# Designing a minibinder for UPF0102 protein COT97_00135

The target is UPF0102 protein COT97_00135 from Candidatus Falkowbacteria.

Target sequence: MSNIKKKIGNWGEENAARFLINRGYAIVQKNYHSRYGEIDIICTKDDELIFVEVKTRRQGGLGSGEESVDYKKRQKIRLTIEDYLQKHETKGFPQFDVIVIELNGVKQKINHYRSVEI

Starting binder: SEFEEELEELKEDIELLKFFIRIYNNELKEYKNDPDDEEGASMLKMMKDLIPDMKEEIKERMAELAQ

A model of the two together, with the target as the first chain:
């Protein structure tokens, strides 16, 4: 399975990681997998432990719910975060963020939605 | 059919690649007007490195479907 979608998605995750680093985040791990699902980026800043979902997409495909995640995905993310916390000695309260990289036909636009409810 | 599914996926991927290249070219134009933009330079390098790889994959898939 190779395809352009996978390559652009991987570019989006790297782009998001660089975006976070440039803003003072420290990357702990990328592409964490559990039996429930996966987390794209795990990072820290100001003693917070932050779990990040990265979305890369074309403009015009989504409404006001750019930071939203459907119920099934939210459950998987929650369980995967809990899996991580059980397996790692961590400090700080877990926080879930969403980064959206929007390709609007002219430029990329990166939006960082902090403390998204799951 | 399997052929029709592969052809449709290839068409979608070609459109995505065209979209990605268009953004790269536009960002490159903007960068030439503001060369001190370090974040823009980093993004452009990542895109520049990726585009030839994607073009080669598309070329190979087109050749396979033409068989």
């Amino acid at each position: 399975m190779s395809n352009i979608k996978k390559k652009i998605g991987n570019w989006g995750e790297e782009n998001a990681a660089r975006f976070l680093i440039n803003r003072g985040y420290a990357i702990v791990q990328k592409n964490y997998h559990s039996r429930y699902g996966e987390i794209d980026i795990i990072c820290t800043k100001d003693d917070e432990l932050i779990f990040v979902e990265v979305k890369t997409r074309r403009q015009g495909g989504l409404g006001s719910g750019e930071e939203s995640v459907d119920y099934k995905k939210r459950q998987k993310i929650r369980l995967t975060i809990e899996d991580y916390l059980q397996k790692h000695e961590t400090k700080g309260f877990p926080q879930f963020d969403v980064i959206v990289i929007e390709l609007n036909g002219v430029k990329q636009k990166i939006n960082h939605y902090r403390s998204v409810e799951i | 059919s399997e052929f029709e599914e592969e052809l449709e996926e290839l068409k979608e991927d070609i459109e995505l690649l065209k979209f990605f290249i268009r953004i790269y070219n536009n960002e490159l134009k903007e960068y030439k007007n503001d060369p001190d933009d370090e974040e823009g330079a980093s993004m452009l390098k990542m895109m520049k490195d990726l585009i030839p790889d994607m073009k080669e994959e598309i070329k190979e898939r087109m050749a396979e479907l033409a068989q």

Every structure and outcome here is a computer prediction, with nothing measured in a lab.

## Around the target's Ile4, Ile8 and Trp11

The binder's Phe20 rests against target Ile8 and Trp11, while its Glu57 touches target Asn3 and Ile4 and forms a salt bridge with Lys7. Would F20M/E57R strengthen binding?

Prediction: No, it would weaken greatly. No reliable complex emerges. Losing an aromatic ring could be responsible, as could placing a positive charge beside a lysine.

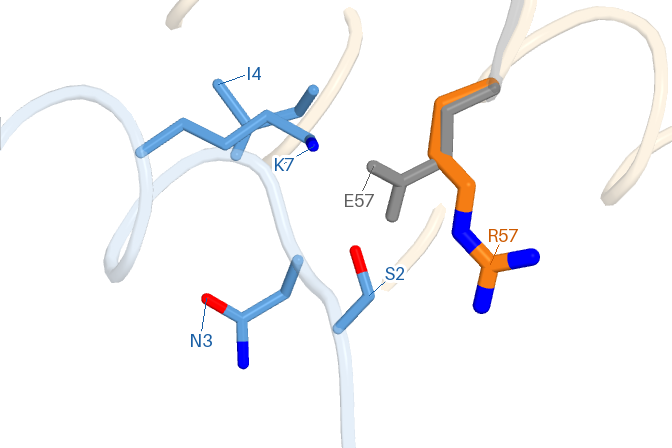
E57R overlaid on the earlier pose near target Asn3, Ile4 and Lys7, with the old side chain gray, the new one orange and target residues blue. In every panel, a dashed line is a polar contact in that particular model; a bond that most other predictions lack is treated as absent in the text.

The starting design remains the incumbent, the best so far. Does F20L/I58R, which changes the same ring and an isoleucine touching target Ile4, make the association less stable?

Prediction: Yes, far less stable. The binder has no dependable placement. Leucine may cover too little surface, or arginine may suit the nonpolar contact poorly.

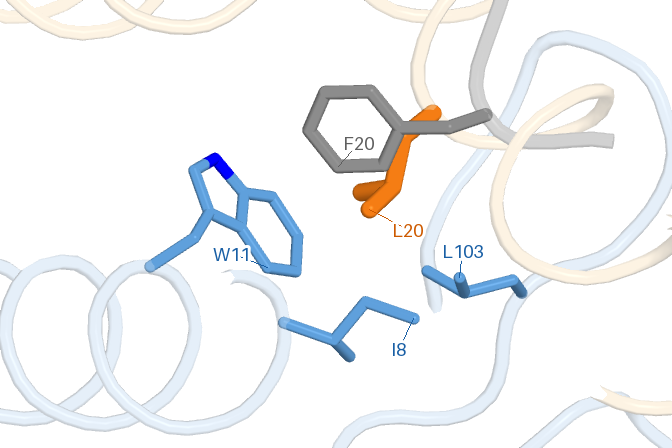
F20L beside target Ile8, Trp11 and Leu103.

Binder Phe20 and Met47 both lean on target Trp11. What is the effect of F20R/M47I on binding?

Prediction: Strongly negative. The geometry is uncertain, but burying a charge in a hydrophobic patch is a plausible cost.

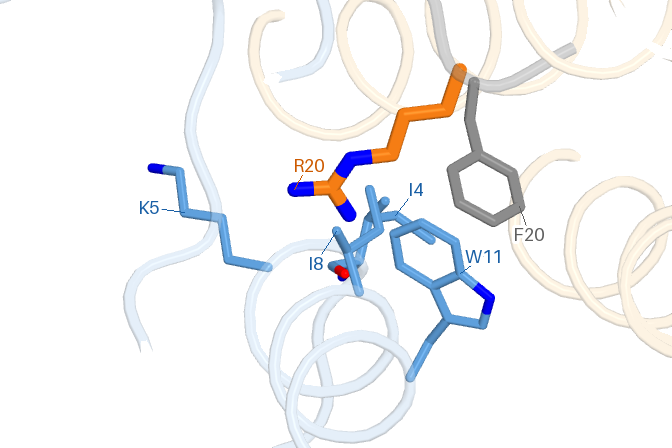
F20R overlaid on the earlier pose, with target Ile4, Lys5, Ile8 and Trp11.

## Along the binder's first helix

Binder Arg22 grazes target Gly105, while binder Glu27 touches target Lys107 and hydrogen-bonds to the Gln108 backbone. True or false: R22H/E27D binds less tightly than the incumbent.

Prediction: True, it binds less tightly. His22 has no lasting contact, and Asp27 meets target Val106 instead. Aspartate may be too short to keep the backbone bond.

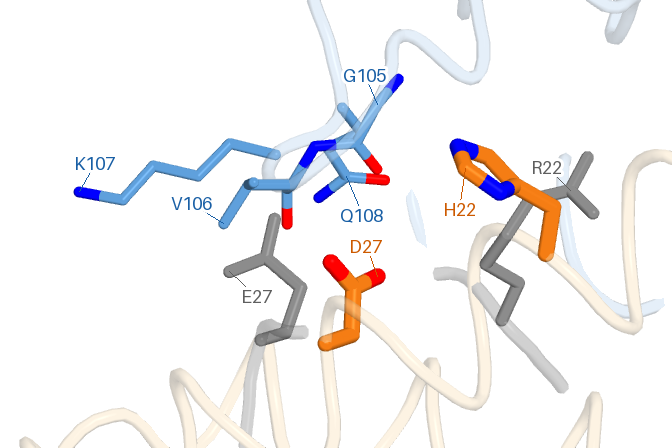
R22H/E27D beside target Gly105, Val106, Lys107 and Gln108.

Binder Glu12 pairs with target Lys5, and binder Leu16 lies against that lysine and Ile8. Does E12R/L16Y reduce affinity?

Prediction: No, affinity seems steady. The salt bridge disappears, but Tyr16 reaches target Ile8, Arg58 and Leu103, perhaps compensating. The variant is not kept.

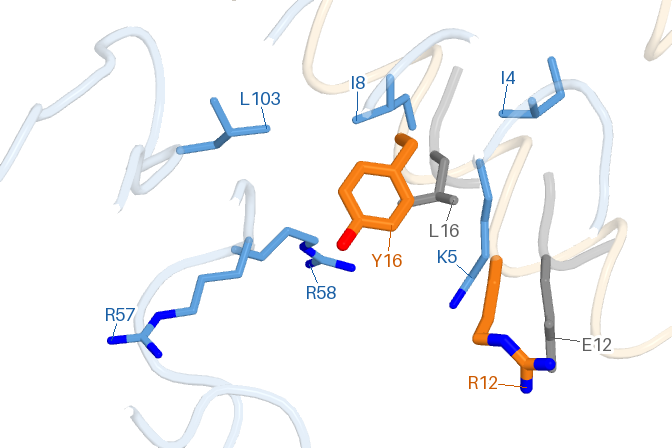
E12R/L16Y near target Lys5, Ile8, Arg58 and Leu103.

L16F/E27P replaces the leucine on target Lys5 and Ile8 and the glutamate bonded to target Gln108. Would binding get stronger?

Prediction: No, it would weaken. Phe16 touches target Ile8, Arg57 and Arg58, but binder Phe20 loses its hold on target Ile8 and Trp11. Pro27 gives up the hydrogen bond and may also distort the helix.

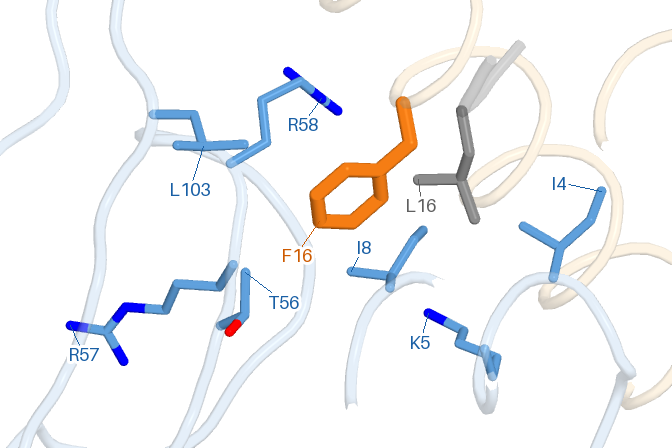
L16F among target Ile8, Arg57 and Arg58.

## Both helices and the surface around target Trp11

Binder Asp13 touches target Ile4, and binder Leu50 sits on target Trp11. Does D13Q/L50E destabilize the association?

Prediction: Yes, severely. No trustworthy arrangement is found. A carboxylate is probably a poor substitute for leucine against tryptophan, though D13Q may contribute.

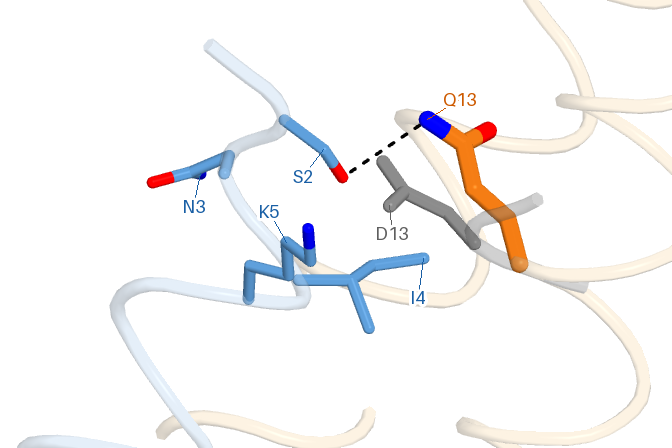
D13Q near target Ser2, Asn3, Ile4 and Lys5.

Binder Met46 spans target Trp11, Asn15 and Arg18. How does D13Q/M46L, which repeats the replacement beside target Ile4, affect binding?

Prediction: Very negatively. Again the complex is unresolved. Branched leucine may not fit where flexible methionine does, but D13Q is shared by both variants and could explain both losses.

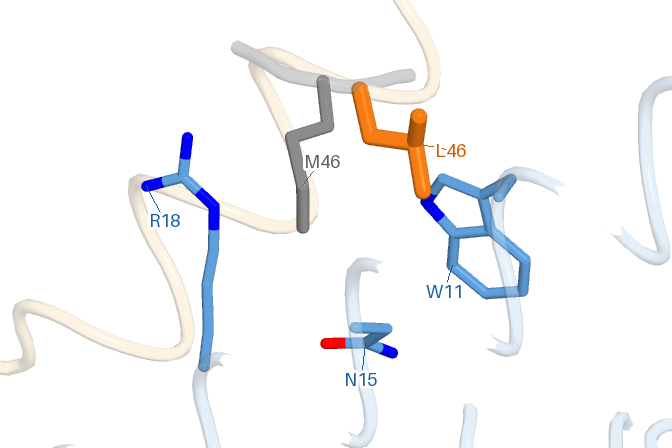
M46L overlaid on the earlier pose beside target Trp11, Asn15 and Arg18.

Binder Lys29 has no regular partner on the target, while Ser42 hydrogen-bonds to target Arg18. True or false: K29A/S42V binds less tightly than the incumbent.

Prediction: False; it binds more tightly and becomes the incumbent. Neither new residue makes a persistent target contact, so local contacts do not explain the gain. Elsewhere, binder Asp13 gains a salt bridge to target Lys5, and binder Met43 reaches target Glu14.

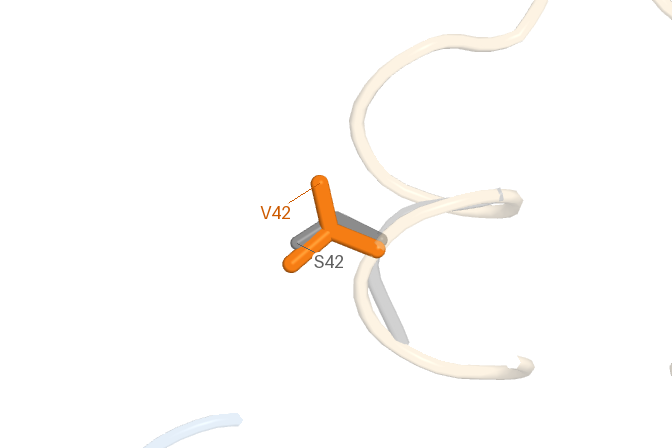
S42V with the old binder overlaid on the new pose and no target residue near enough to draw.

In this incumbent, Phe19 touches target Arg58 and Gly105, and Met47 touches target Trp11. Does F19L/M47Y reduce affinity?

Prediction: No, affinity seems to increase, and both replacements carry forward. Leu19 adds target Leu103, as does binder Phe20. Tyr47 keeps target Trp11 and hydrogen-bonds to Gln108. The smaller leucine may let the helix settle closer, or tyrosine's reach may supply the gain.

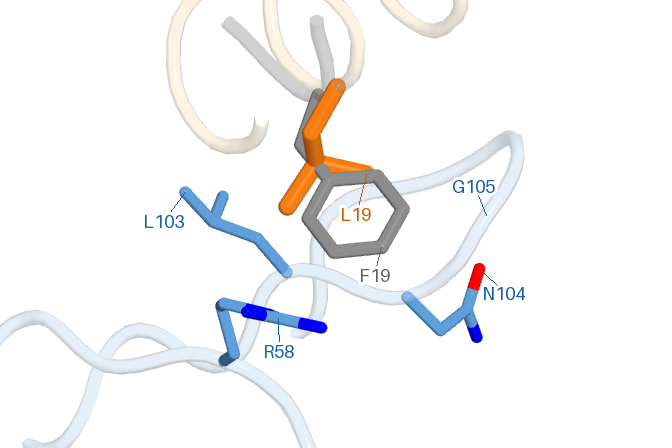
F19L beside target Arg58, Leu103, Asn104 and Gly105.

Binder Phe20 now contacts target Ile8, Trp11 and Leu103, while Leu50 meets target Lys7 and Trp11. Would F20Y/L50M strengthen binding?

Prediction: No, it would weaken sharply. Tyr20 loses target Trp11, and Met50 loses target Lys7. The hydrophobic site may have little tolerance for even an added hydroxyl, although the two effects cannot be separated.

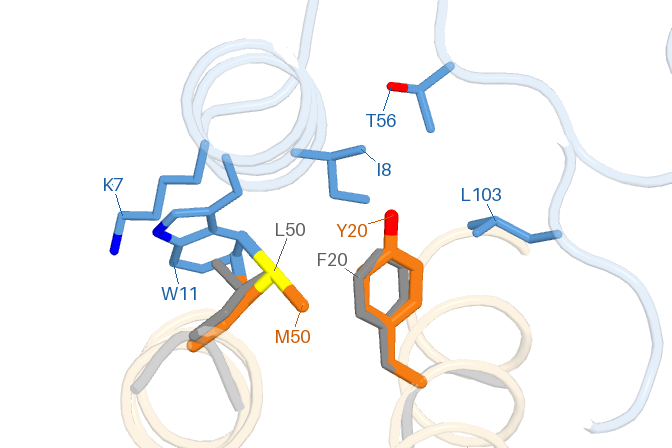
F20Y/L50M among target Lys7, Ile8, Trp11 and Leu103.

Binder Leu16 touches target Lys5, Ile8 and Arg58, and Tyr47 bridges target Trp11 and Gln108. Does L16V/Y47M make the association less stable?

Prediction: Yes, stability falls. Val16 only skims target Ile8 and Arg58, and Met47 keeps just target Trp11. Reduced reach at either position could account for this.

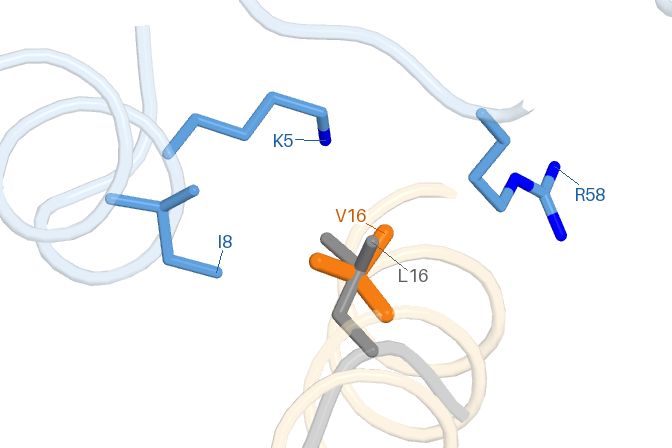
L16V facing target Lys5, Ile8 and Arg58.

## The target's loop around Gly105

Binder Ile23 lies against target Leu103, Val106 and Lys107, and Asp53 against target Lys7. What is the effect of I23L/D53S on binding?

Prediction: Positive. This variant becomes the incumbent. Leu23 adds target Gly105, binder Asn26 bonds to that glycine's backbone, and Ser53 hydrogen-bonds to target Lys7. Together these seem to outweigh the loss of binder Tyr47's hydrogen bond.

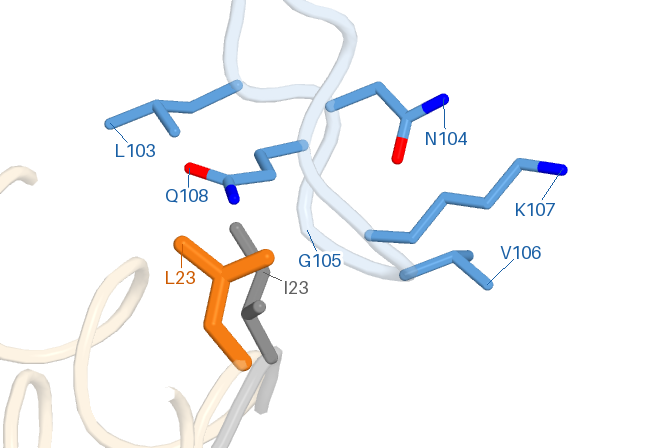
I23L along the target stretch from Leu103 to Gln108.

Binder Glu9 hydrogen-bonds to the backbone of target Ser2, while Leu23 nestles against the target loop. True or false: E9Q/L23K binds less tightly than the incumbent.

Prediction: True, binding loosens. Gln9 still touches target Ser2 but loses the bond. Lys23 bonds to the backbones of target Leu103 and Gly105, which may not repay the loss of leucine's nonpolar packing.

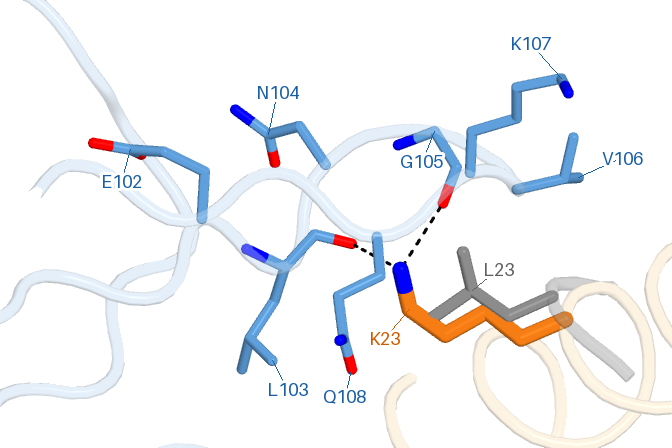
L23K beside target Leu103, Gly105 and Val106.

## The interface rim and its neighbors

Binder Glu15 only brushes target Arg58, and binder Ile58 rests on target Ile4. Does E15L/I58L reduce affinity?

Prediction: Yes, affinity seems to drop steeply. With no credible bound structure, contacts cannot explain why. Isoleucine's particular shape may matter, or glutamate's attraction to the nearby arginine.

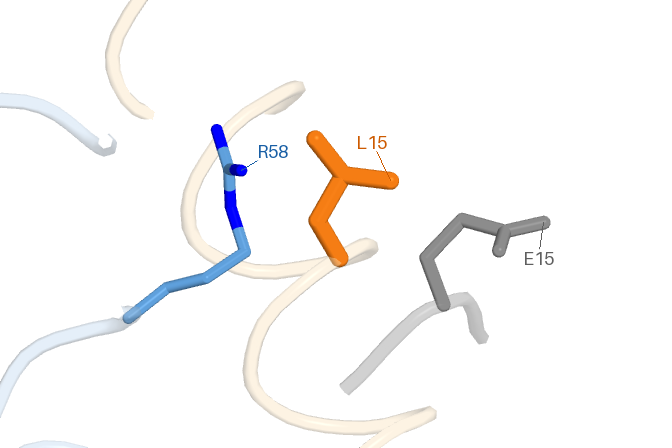
E15L next to target Arg58.

Binder Val42 now touches target Arg18, while Phe20 sits among target Ile8, Trp11 and Leu103. Would F20K/V42A make binding stronger?

Prediction: No, much weaker. The binder finds no convincing placement. Lysine in the hydrophobic center is the likelier cause, since every variant lacking Phe20 fares badly.

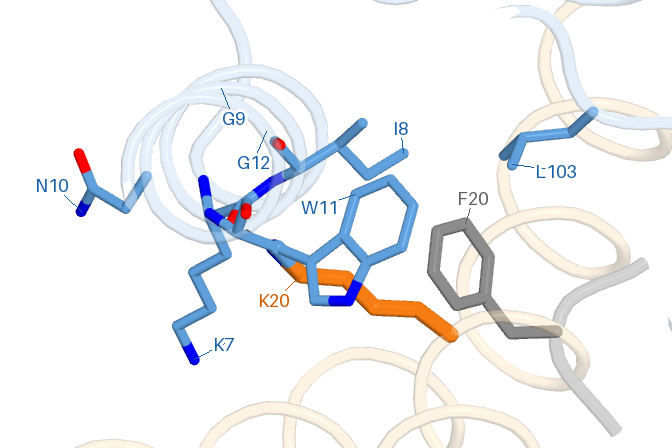
F20K near target Ile8, Trp11 and Leu103.

Binder Met43 touches target Asn15 and Gln108, and Glu57 contacts target Asn3 and Ile4. Does M43Q/E57D destabilize the association?

Prediction: No, stability is about the same, and the incumbent stays. Gln43 hydrogen-bonds to both of methionine's partners, while Asp57 trades target Asn3 for a salt bridge with Lys7. These largely polar surroundings appear to accept either arrangement.

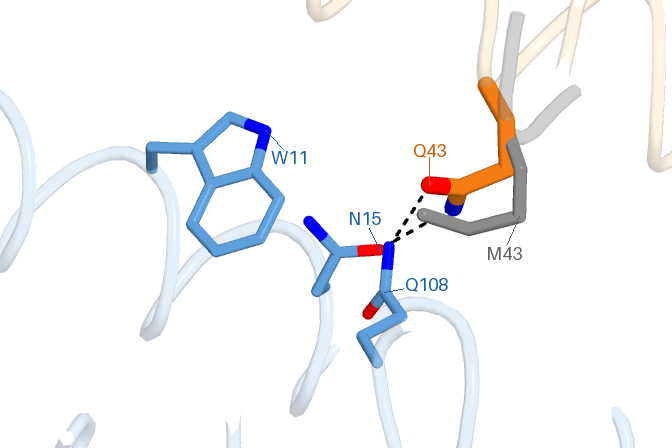
M43Q with target Trp11, Asn15 and Gln108.

Binder Lys55 makes no consistent target contact, and Arg61 scarcely reaches target Ser2. What does K55I/R61M do to binding?

Prediction: Neutral. Neither new side chain engages the target, which probably explains the indifference, although binder Ser53 loses its hydrogen bond. The variant is not kept.

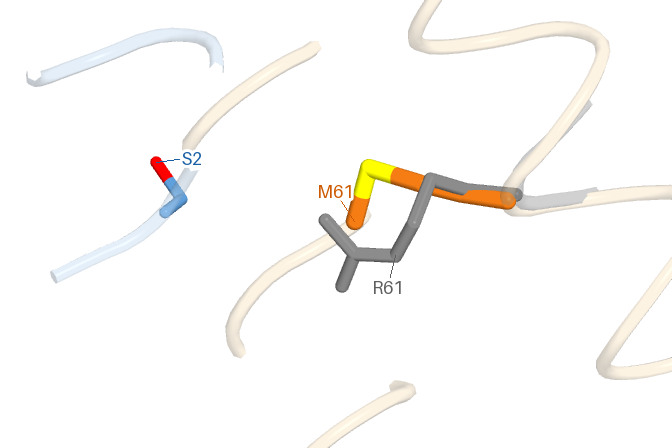
R61M near target Ser2.

## What this target wants from a binder

The best design carries F19L/I23L/K29A/S42V/M47Y/D53S and is predicted to bind far better than the starting one.

Final sequence: SEFEEELEELKEDIELLKLFIRLYNNELAEYKNDPDDEEGAVMLKMYKDLIPSMKEEIKERMAELAQ

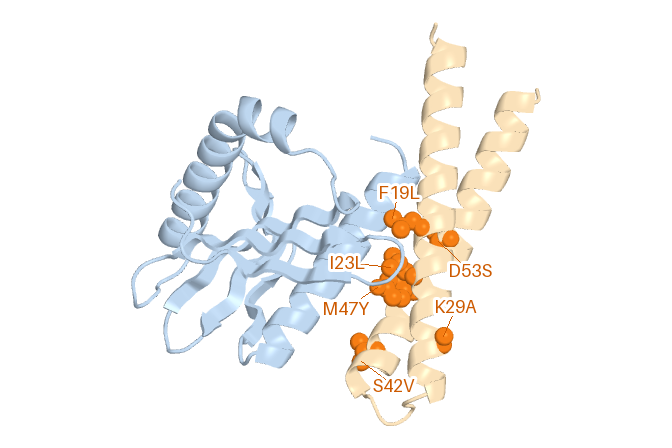
The final complex, with the target pale blue, the binder pale orange and side chains that differ from the start as orange spheres.

The predictions favor a hydrophobic center, with binder Phe20 against target Ile8, Trp11 and Leu103, and binder Met46, Tyr47 and Leu50 around that tryptophan. Along the binder's first helix they favor leucines at 16, 19 and 23, covering the target from Ile4 to the Gly105 loop. Binder Met54 and Ile58 add nonpolar contacts with target Ile4.

Around this center, the favored design uses polar side chains: binder Glu12 and Asp13 pair with target Lys5, while binder Glu9, Asn26, Ser53 and Glu57 supply hydrogen bonds. Binder positions 43, 55 and 61 appear tolerant, and position 57 seems to accept either acid.

The predictions disfavor replacing the binder's Phe20 or Ile58, putting charge at its positions 23 or 50, shortening Leu16, or placing proline at 27. Because replacements always come in pairs here, each single-position preference remains an inference.